Designing a minibinder against a bacterial phosphoribosyl-ATP pyrophosphatase

Target sequence: MNQDDIITLLYETLQERKNADPKKSYVAGLYKRGTKQIAKKMGEEAVELVIDAMRLDAQPDKKKRRESFTEEAADLMFHLLVLLAHHDVPPEDVFDVLRQRLGVGGLVEKASRSQENPE

Starting binder, 93 residues: SESDEEIEARRARLARIISALARIGSAEAVEALREIGLNVDEENPDGELGVAFAFLRILFARPELTERVLDAAQEVLRAHRERDGQDKWLKNQ

Modelled complex:
Amino acid sequence: MNQDDIITLLYETLQERKNADPKKSYVAGLYKRGTKQIAKKMGEEAVELVIDAMRLDAQPDKKKRRESFTEEAADLMFHLLVLLAHHDVPPEDVFDVLRQRLGVGGLVEKASRSQENPE
Amino acid sequence: SESDEEIEARRARLARIISALARIGSAEAVEALREIGLNVDEENPDGELGVAFAFLRILFARPELTERVLDAAQEVLRAHRERDGQDKWLKNQ
């Protein structure tokens, strides 16, 4: 699916940036400074998203508010993916956790089969 | 020049100040947090993030200060974004 494709592509790009020059690549600079800097950036983007959510809620018809909110959501996701890449955690592992919480894993499939209507 | 112990003591005092301002939650506390946030050392990520979360604490505790807090927090975080060079990754593909 296109959404899975973009996350996979971005994650692979972020892994490749581990070999880039930290003076020329923002992401390589993040890796050089390490987990603390990456986590700080992600935390700041989370606060920015809260700000944009509050402003959008107050002015839901303002196109600029919606654009800013979307940009901050992307920035948060970007830095989360950098943090995952830094620790070699593939996004598929995160999605597997979410699937299990939604009940699309094996346990829910077994429960669904056992609750089929008998005649 | 500061020793490592002096740097750590200064940062611990700053963390206590940030925490106290968040508990006070006045308009003056918001202005003090803005000033601190604009001047916090980029080599002190705990101080930088501490200011950001202090704004959130006041935002939720003091709804009458909502616009003041949102404006101050946005100013500080935009300054950090510029200083950190974050905007360059958008321009460089």

The site on the pyrophosphatase was mostly helical. Along one stretch, the target presented the basic residues K36, K40 and K41, the acidic E44, E45 and E48, and a nonpolar strip of V47, V50, I51 and M54 ending at R55. Nearby lay its aromatic residues Y26, F78 and H79. The binder met this surface mainly with its third, fourth and fifth helices.

All structures and binding effects here were model predictions, and experiments might show something different. Each design was made from the best one so far, called the parent, and compared with it. Mutations always refer to the binder.

The first design combined L49V and L56F in helix 3, where L49 had packed against target K40 and G43, and L56 against target V47 and V50. The pair brought a large predicted loss. The model could not place the binder reliably, so there were no new contacts to read. A shorter, branched valine and a bulkier phenylalanine could each have upset the fit between helices.

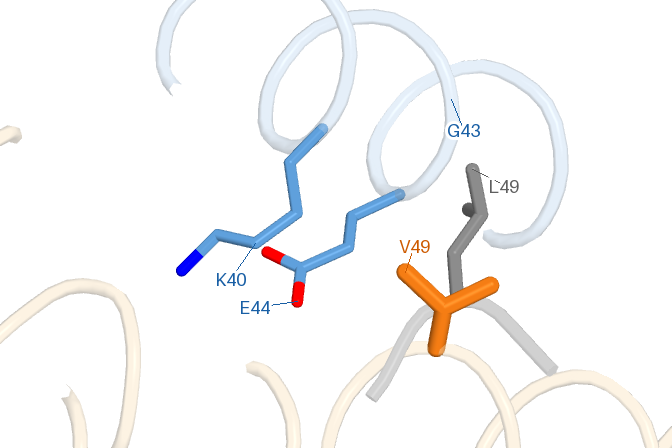
L49V with target K40, G43 and E44; in close-ups, the old side chain is gray, the new one orange and the target's residues blue. Dashes in these pictures mark polar contacts in a single prediction; only those that persist from model to model count as bonds in the text.

Next came L70A in helix 4. The leucine had rested on target I51 and R55, with a backbone hydrogen bond to R55. Predicted binding was essentially unchanged, and the parent stayed. Alanine touched only R55, and binder D71 and Q74 lost their bonds to that arginine. However, binder L59 now reached target I51 and binder F60 packed on target V50, which may have compensated.

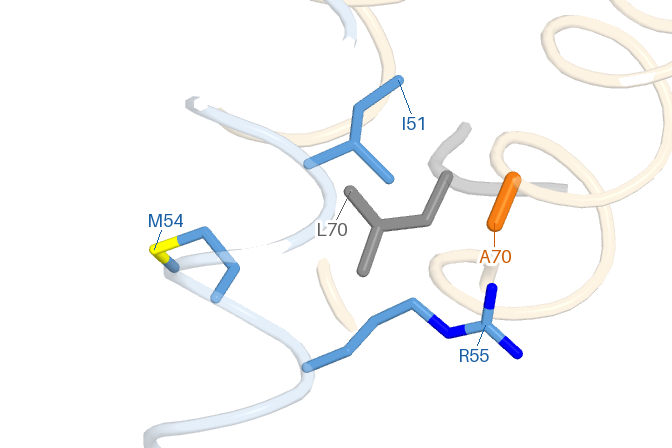
L70A with target I51, M54 and R55.

E48K was paired with L70P. Binder E48, in helix 3, had formed a salt bridge with target K40 while lying close to target E44, and L70 had covered target I51 and R55. This design ranked far lower and had no dependable docking arrangement. Either mutation was a plausible cause: lysine put a positive charge beside K40, and proline lacks the amide hydrogen that helps hold a helix together.

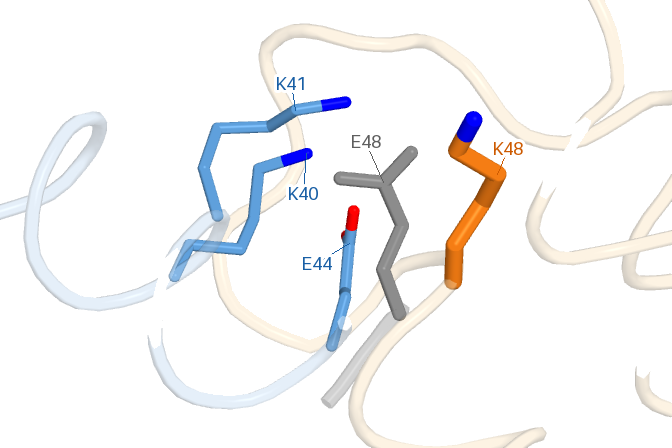
E48K with target K40, K41 and E44.

D84E and Q86N lengthened one side chain and shortened another. D84, in helix 4, had made salt bridges to target K40 and K41. Q86, in helix 5, had packed on target Y26 and H79 and hydrogen-bonded to target K41 and E45. The model predicted worse binding. E84 kept its bridges and also reached Y26, but N86 held no lasting contact. Asparagine was probably too short, although the pairing left the blame uncertain.

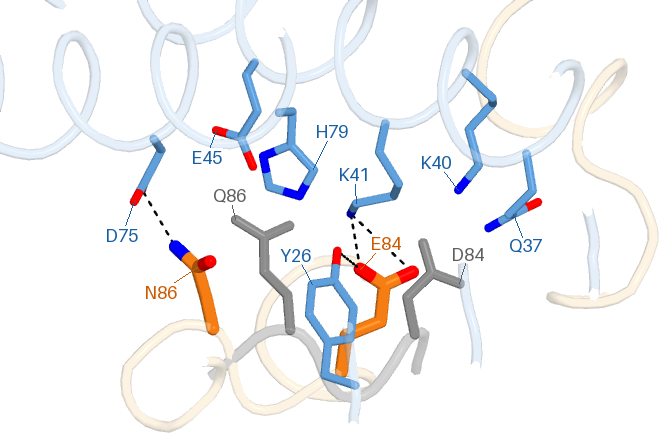
D84E and Q86N with target residues including Y26, K40, K41, E45 and H79.

L70V put a smaller, branched side chain where leucine had met target I51 and R55. It ranked about level with the parent and was not kept. Valine still packed on both residues, though without the backbone hydrogen bond. As with alanine, the position seemed to tolerate less bulk.

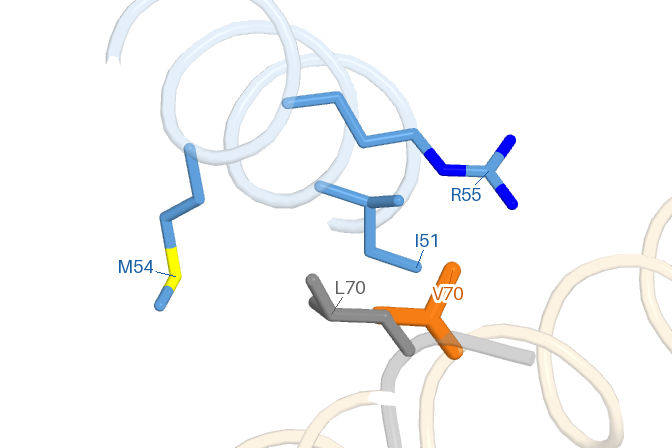
L70V with target I51, M54 and R55.

E48R, made alone, reversed the charge of the binder glutamate that had paired with target K40. By the model, this design was less likely to bind. Arginine formed a salt bridge with target E44, but it gave up the one with K40 and sat near the positive target K41. Binder contacts with target R33, K36 and M54 also fell away. The neighboring lysines apparently suited an acid better than a base.

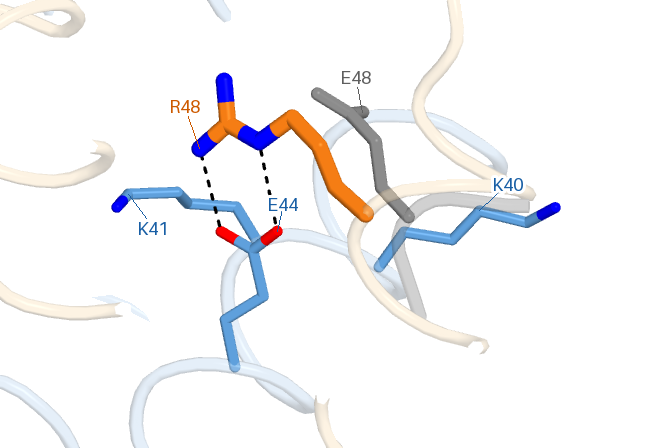
E48R with target K40, K41 and E44.

L77Y changed a helix 4 leucine that had nestled among target E44, V47 and E48. It was predicted to impair binding severely, and no trustworthy complex emerged. Leucine can pack against both a valine and the carbon stems of glutamates, and a long, rigid tyrosine probably did not fit the same space.

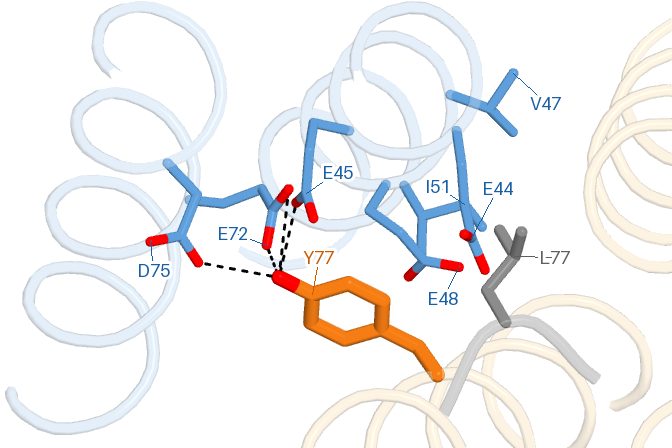
L77Y with target residues including E44, V47, E48 and I51.

R83D replaced a helix 4 arginine that had lain near the like charge of target K40. The result was a predicted loss. Aspartate found no steady partner, while binder H80 lost its hydrogen bond to target E44 and binder D84 its salt bridge to K40. Placing a new acid next to D84 may have disturbed these neighbors, outweighing any relief of repulsion.

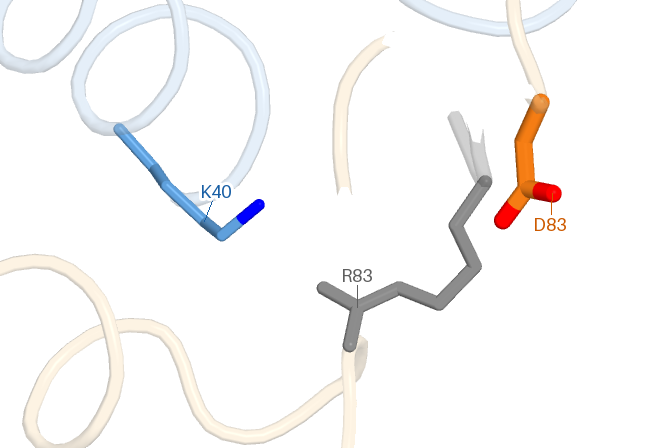
R83D with target K40.

F60L and L77N were made together. F60, in helix 3, had only grazed target V50, whereas L77 had packed on target E44, V47 and E48. The design ranked far below the parent, with its placement uncertain. Asparagine is smaller and more polar than leucine, so this result and L77Y were both consistent with a snug nonpolar seat at 77, though F60L may have contributed.

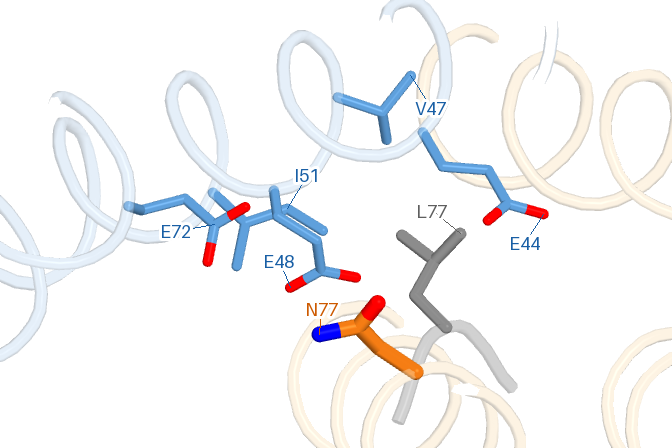
L77N with target residues including E44, V47, E48 and I51.

Another design joined E42K to L70V. The loop residue E42 had hydrogen-bonded to target R33 through its backbone, and L70 had lain on target I51 and R55. There was no appreciable predicted change, and the parent was retained. Binder K42 kept the backbone bond, which likely explained why reversing the charge mattered little. V70 touched only I51, and binder F60 settled on target V50.

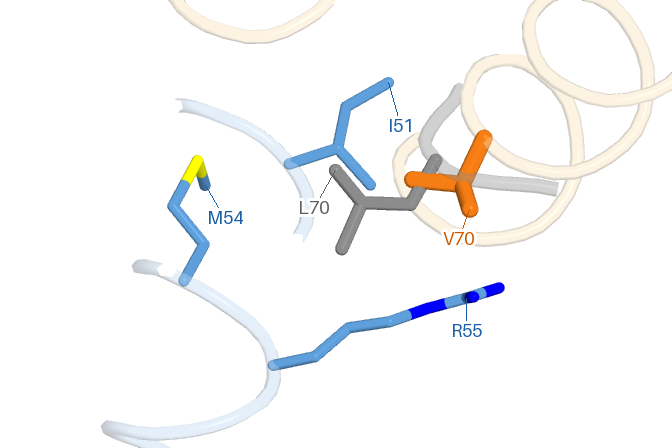
L70V with target I51, M54 and R55.

F60W and G85F enlarged two residues at the margins. F60 had brushed target V50, and G85, in a loop, had brushed target Y26. Binding was predicted to be much worse, and the model gave no reliable complex. The larger rings may have crowded the interface, or the loop may have needed glycine's flexibility; the pair could not separate these explanations.

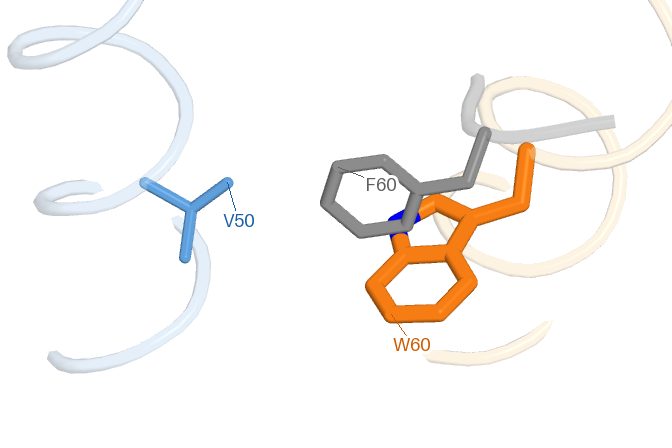
F60W with target V50.

A72R was combined with Q86Y. A72, in helix 4, had no regular target contact, while Q86 had touched target Y26 and H79 and bonded to target K41 and E45. The ranking hardly moved, so neither mutation was kept. Binder R72 also stayed clear of the target. Y86 packed on target Y26, D75, F78 and H79 and hydrogen-bonded to D75, trading glutamine's polar partners for broader packing with no net benefit in this pair.

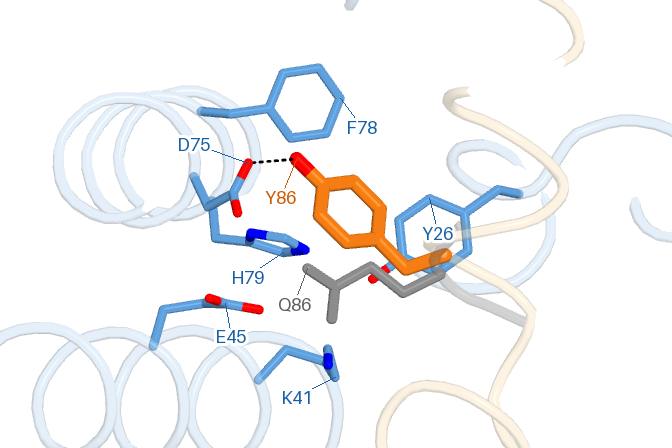
Q86Y with target Y26, K41, E45, D75, F78 and H79.

E48Y and H80S altered the binder glutamate that had bridged to target K40 and the helix 4 histidine that had hydrogen-bonded to target E44. Together they were predicted to impair binding. S80 bonded to both K40 and E44, but Y48 only packed on K40, and binder R81 lost its salt bridge to target E48. Losing the acid at binder position 48 was a plausible cause, in line with E48R, though H80S was not tested alone.

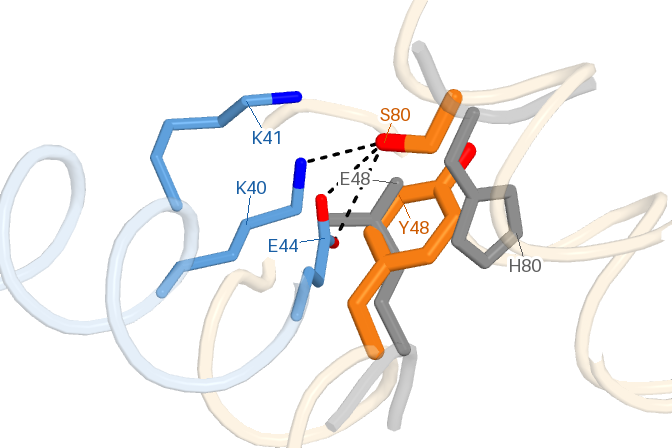
H80S and E48Y with target K40, K41 and E44.

Q93F changed the binder's C-terminal residue, a glutamine with no consistent hold on the target. It produced a predicted gain, and this design became the parent. The phenylalanine packed on target F78, which binder W89 already touched. The ring probably helped by covering more nonpolar surface without displacing an existing interaction.

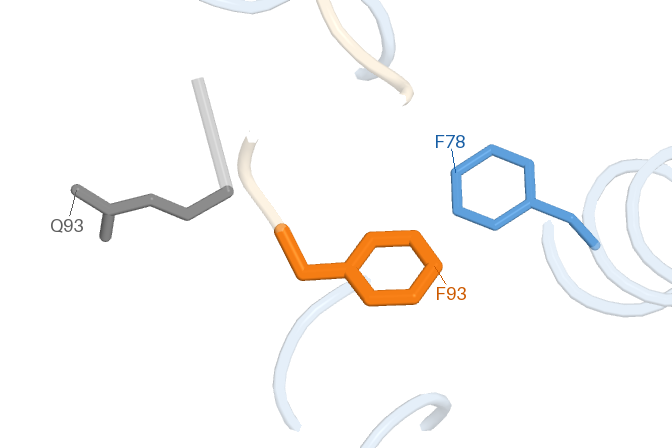
Q93F with target F78.

E43D and L70M were added to that design. The loop residue E43 had made only glancing contact with target R33, and in this parent L70 had packed on target I51, M54 and R55. The design ranked higher, and both mutations were carried forward. D43 remained marginal, while M70 packed on I51 and R55. Binder F60 gained packing on target V50, and binder Q74 reached I51 and hydrogen-bonded to target D52. Flexible methionine may have let its neighbors settle, but neither mutation could be credited alone.

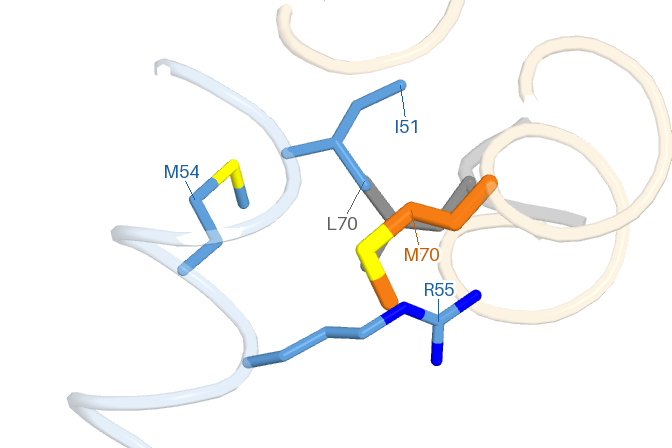
L70M with target I51, M54 and R55.

L49I and L59F changed two helix 3 leucines, which had packed on target K40 and G43 and on target M54, respectively. The model rated this design much less likely to bind. Both new residues kept those contacts, and I49 added target E44. Elsewhere, binder F60, E67 and Q74 lost their links to target V50, R55 and D52, respectively. A shifted helix was one possible cause, but the local contacts did not explain so large a drop.

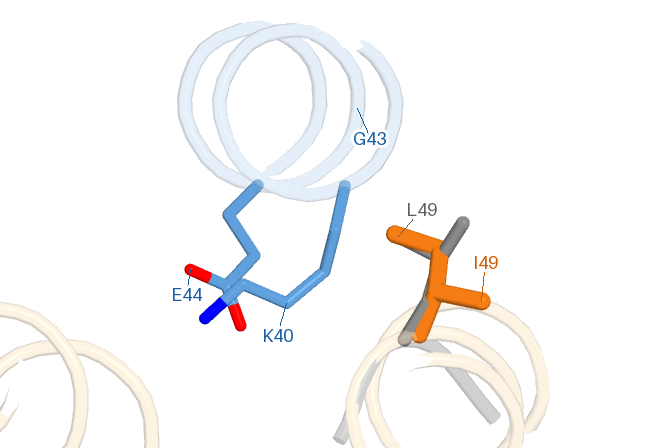
L49I with target K40, G43 and E44.

Q86Y was then made alone, again replacing the glutamine that had touched target Y26 and H79 and bonded to target K41 and E45. On this parent it ranked lower. Tyrosine made the same contacts as before, but binder F93 lost a backbone hydrogen bond to target R17. The ring may have interfered with the new C-terminus, although the earlier design had also differed by carrying A72R.

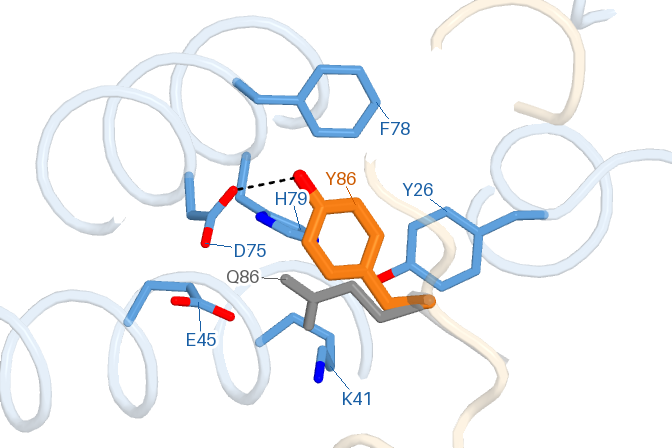
Q86Y with target Y26, K41, E45, D75, F78 and H79.

Q86A cut the same glutamine back to a methyl group, removing the amide that had bonded to target K41 and E45. It was predicted to bind worse, and the parent stood. Alanine touched only target Y26. Like asparagine and tyrosine, it failed to reproduce those hydrogen bonds, suggesting that glutamine's reach and polarity both suited this spot.

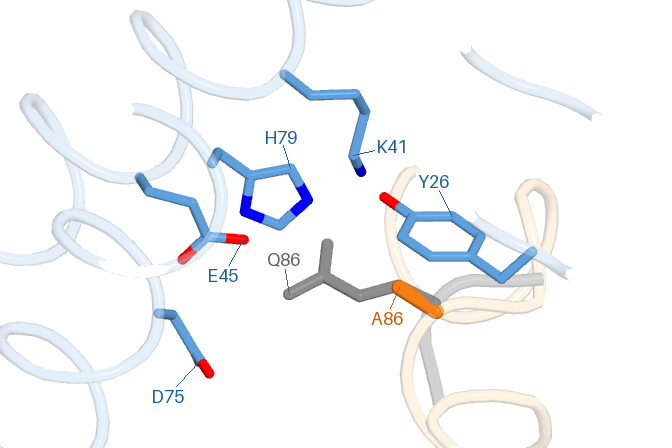
Q86A with target Y26, K41, E45, D75 and H79.

The best design overall carried E43D, L70M and Q93F. It ranked far higher than the starting binder, and the model was confident in its interface.

Final sequence: SESDEEIEARRARLARIISALARIGSAEAVEALREIGLNVDEDNPDGELGVAFAFLRILFARPELTERVMDAAQEVLRAHRERDGQDKWLKNF

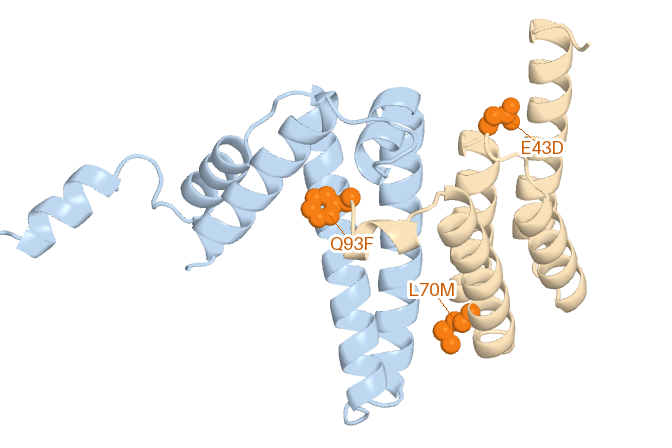
The whole final complex, with the target pale blue, the binder pale orange and the side chains that differ from the start as orange spheres.

The predictions favored nonpolar side chains of well-matched size along the target's helix: binder L49, F53, L56, L59, F60 and L77, spanning target G43 to M54. The clearest case was L77, since the others were mutated only in pairs or not at all. Position 70 was more forgiving, accepting alanine, valine or methionine. At the C-terminus, the model favored an aromatic ring. In the final complex, binder F93 lay against target L10, T13, L14, V27 and F78, with binder W89 also on F78.

Around this packing, the favored design matched the target's charges. Binder E48 and D84 faced the target's K40 and K41 patch, binder E67 and D71 paired with target R55, and binder R81, never mutated, engaged target E45, E48, E72 and D75. Glutamine at 86 linked target K41 and E45, and no substitute ranked higher.

The predictions argued against tyrosine at 77, arginine at 48, aspartate at 83 and shortening Q86. With less certainty, because the mutations came in pairs, they also discouraged asparagine at 77, proline at 70, branched replacements at 49, and larger rings at 56, 59, 60 or 85.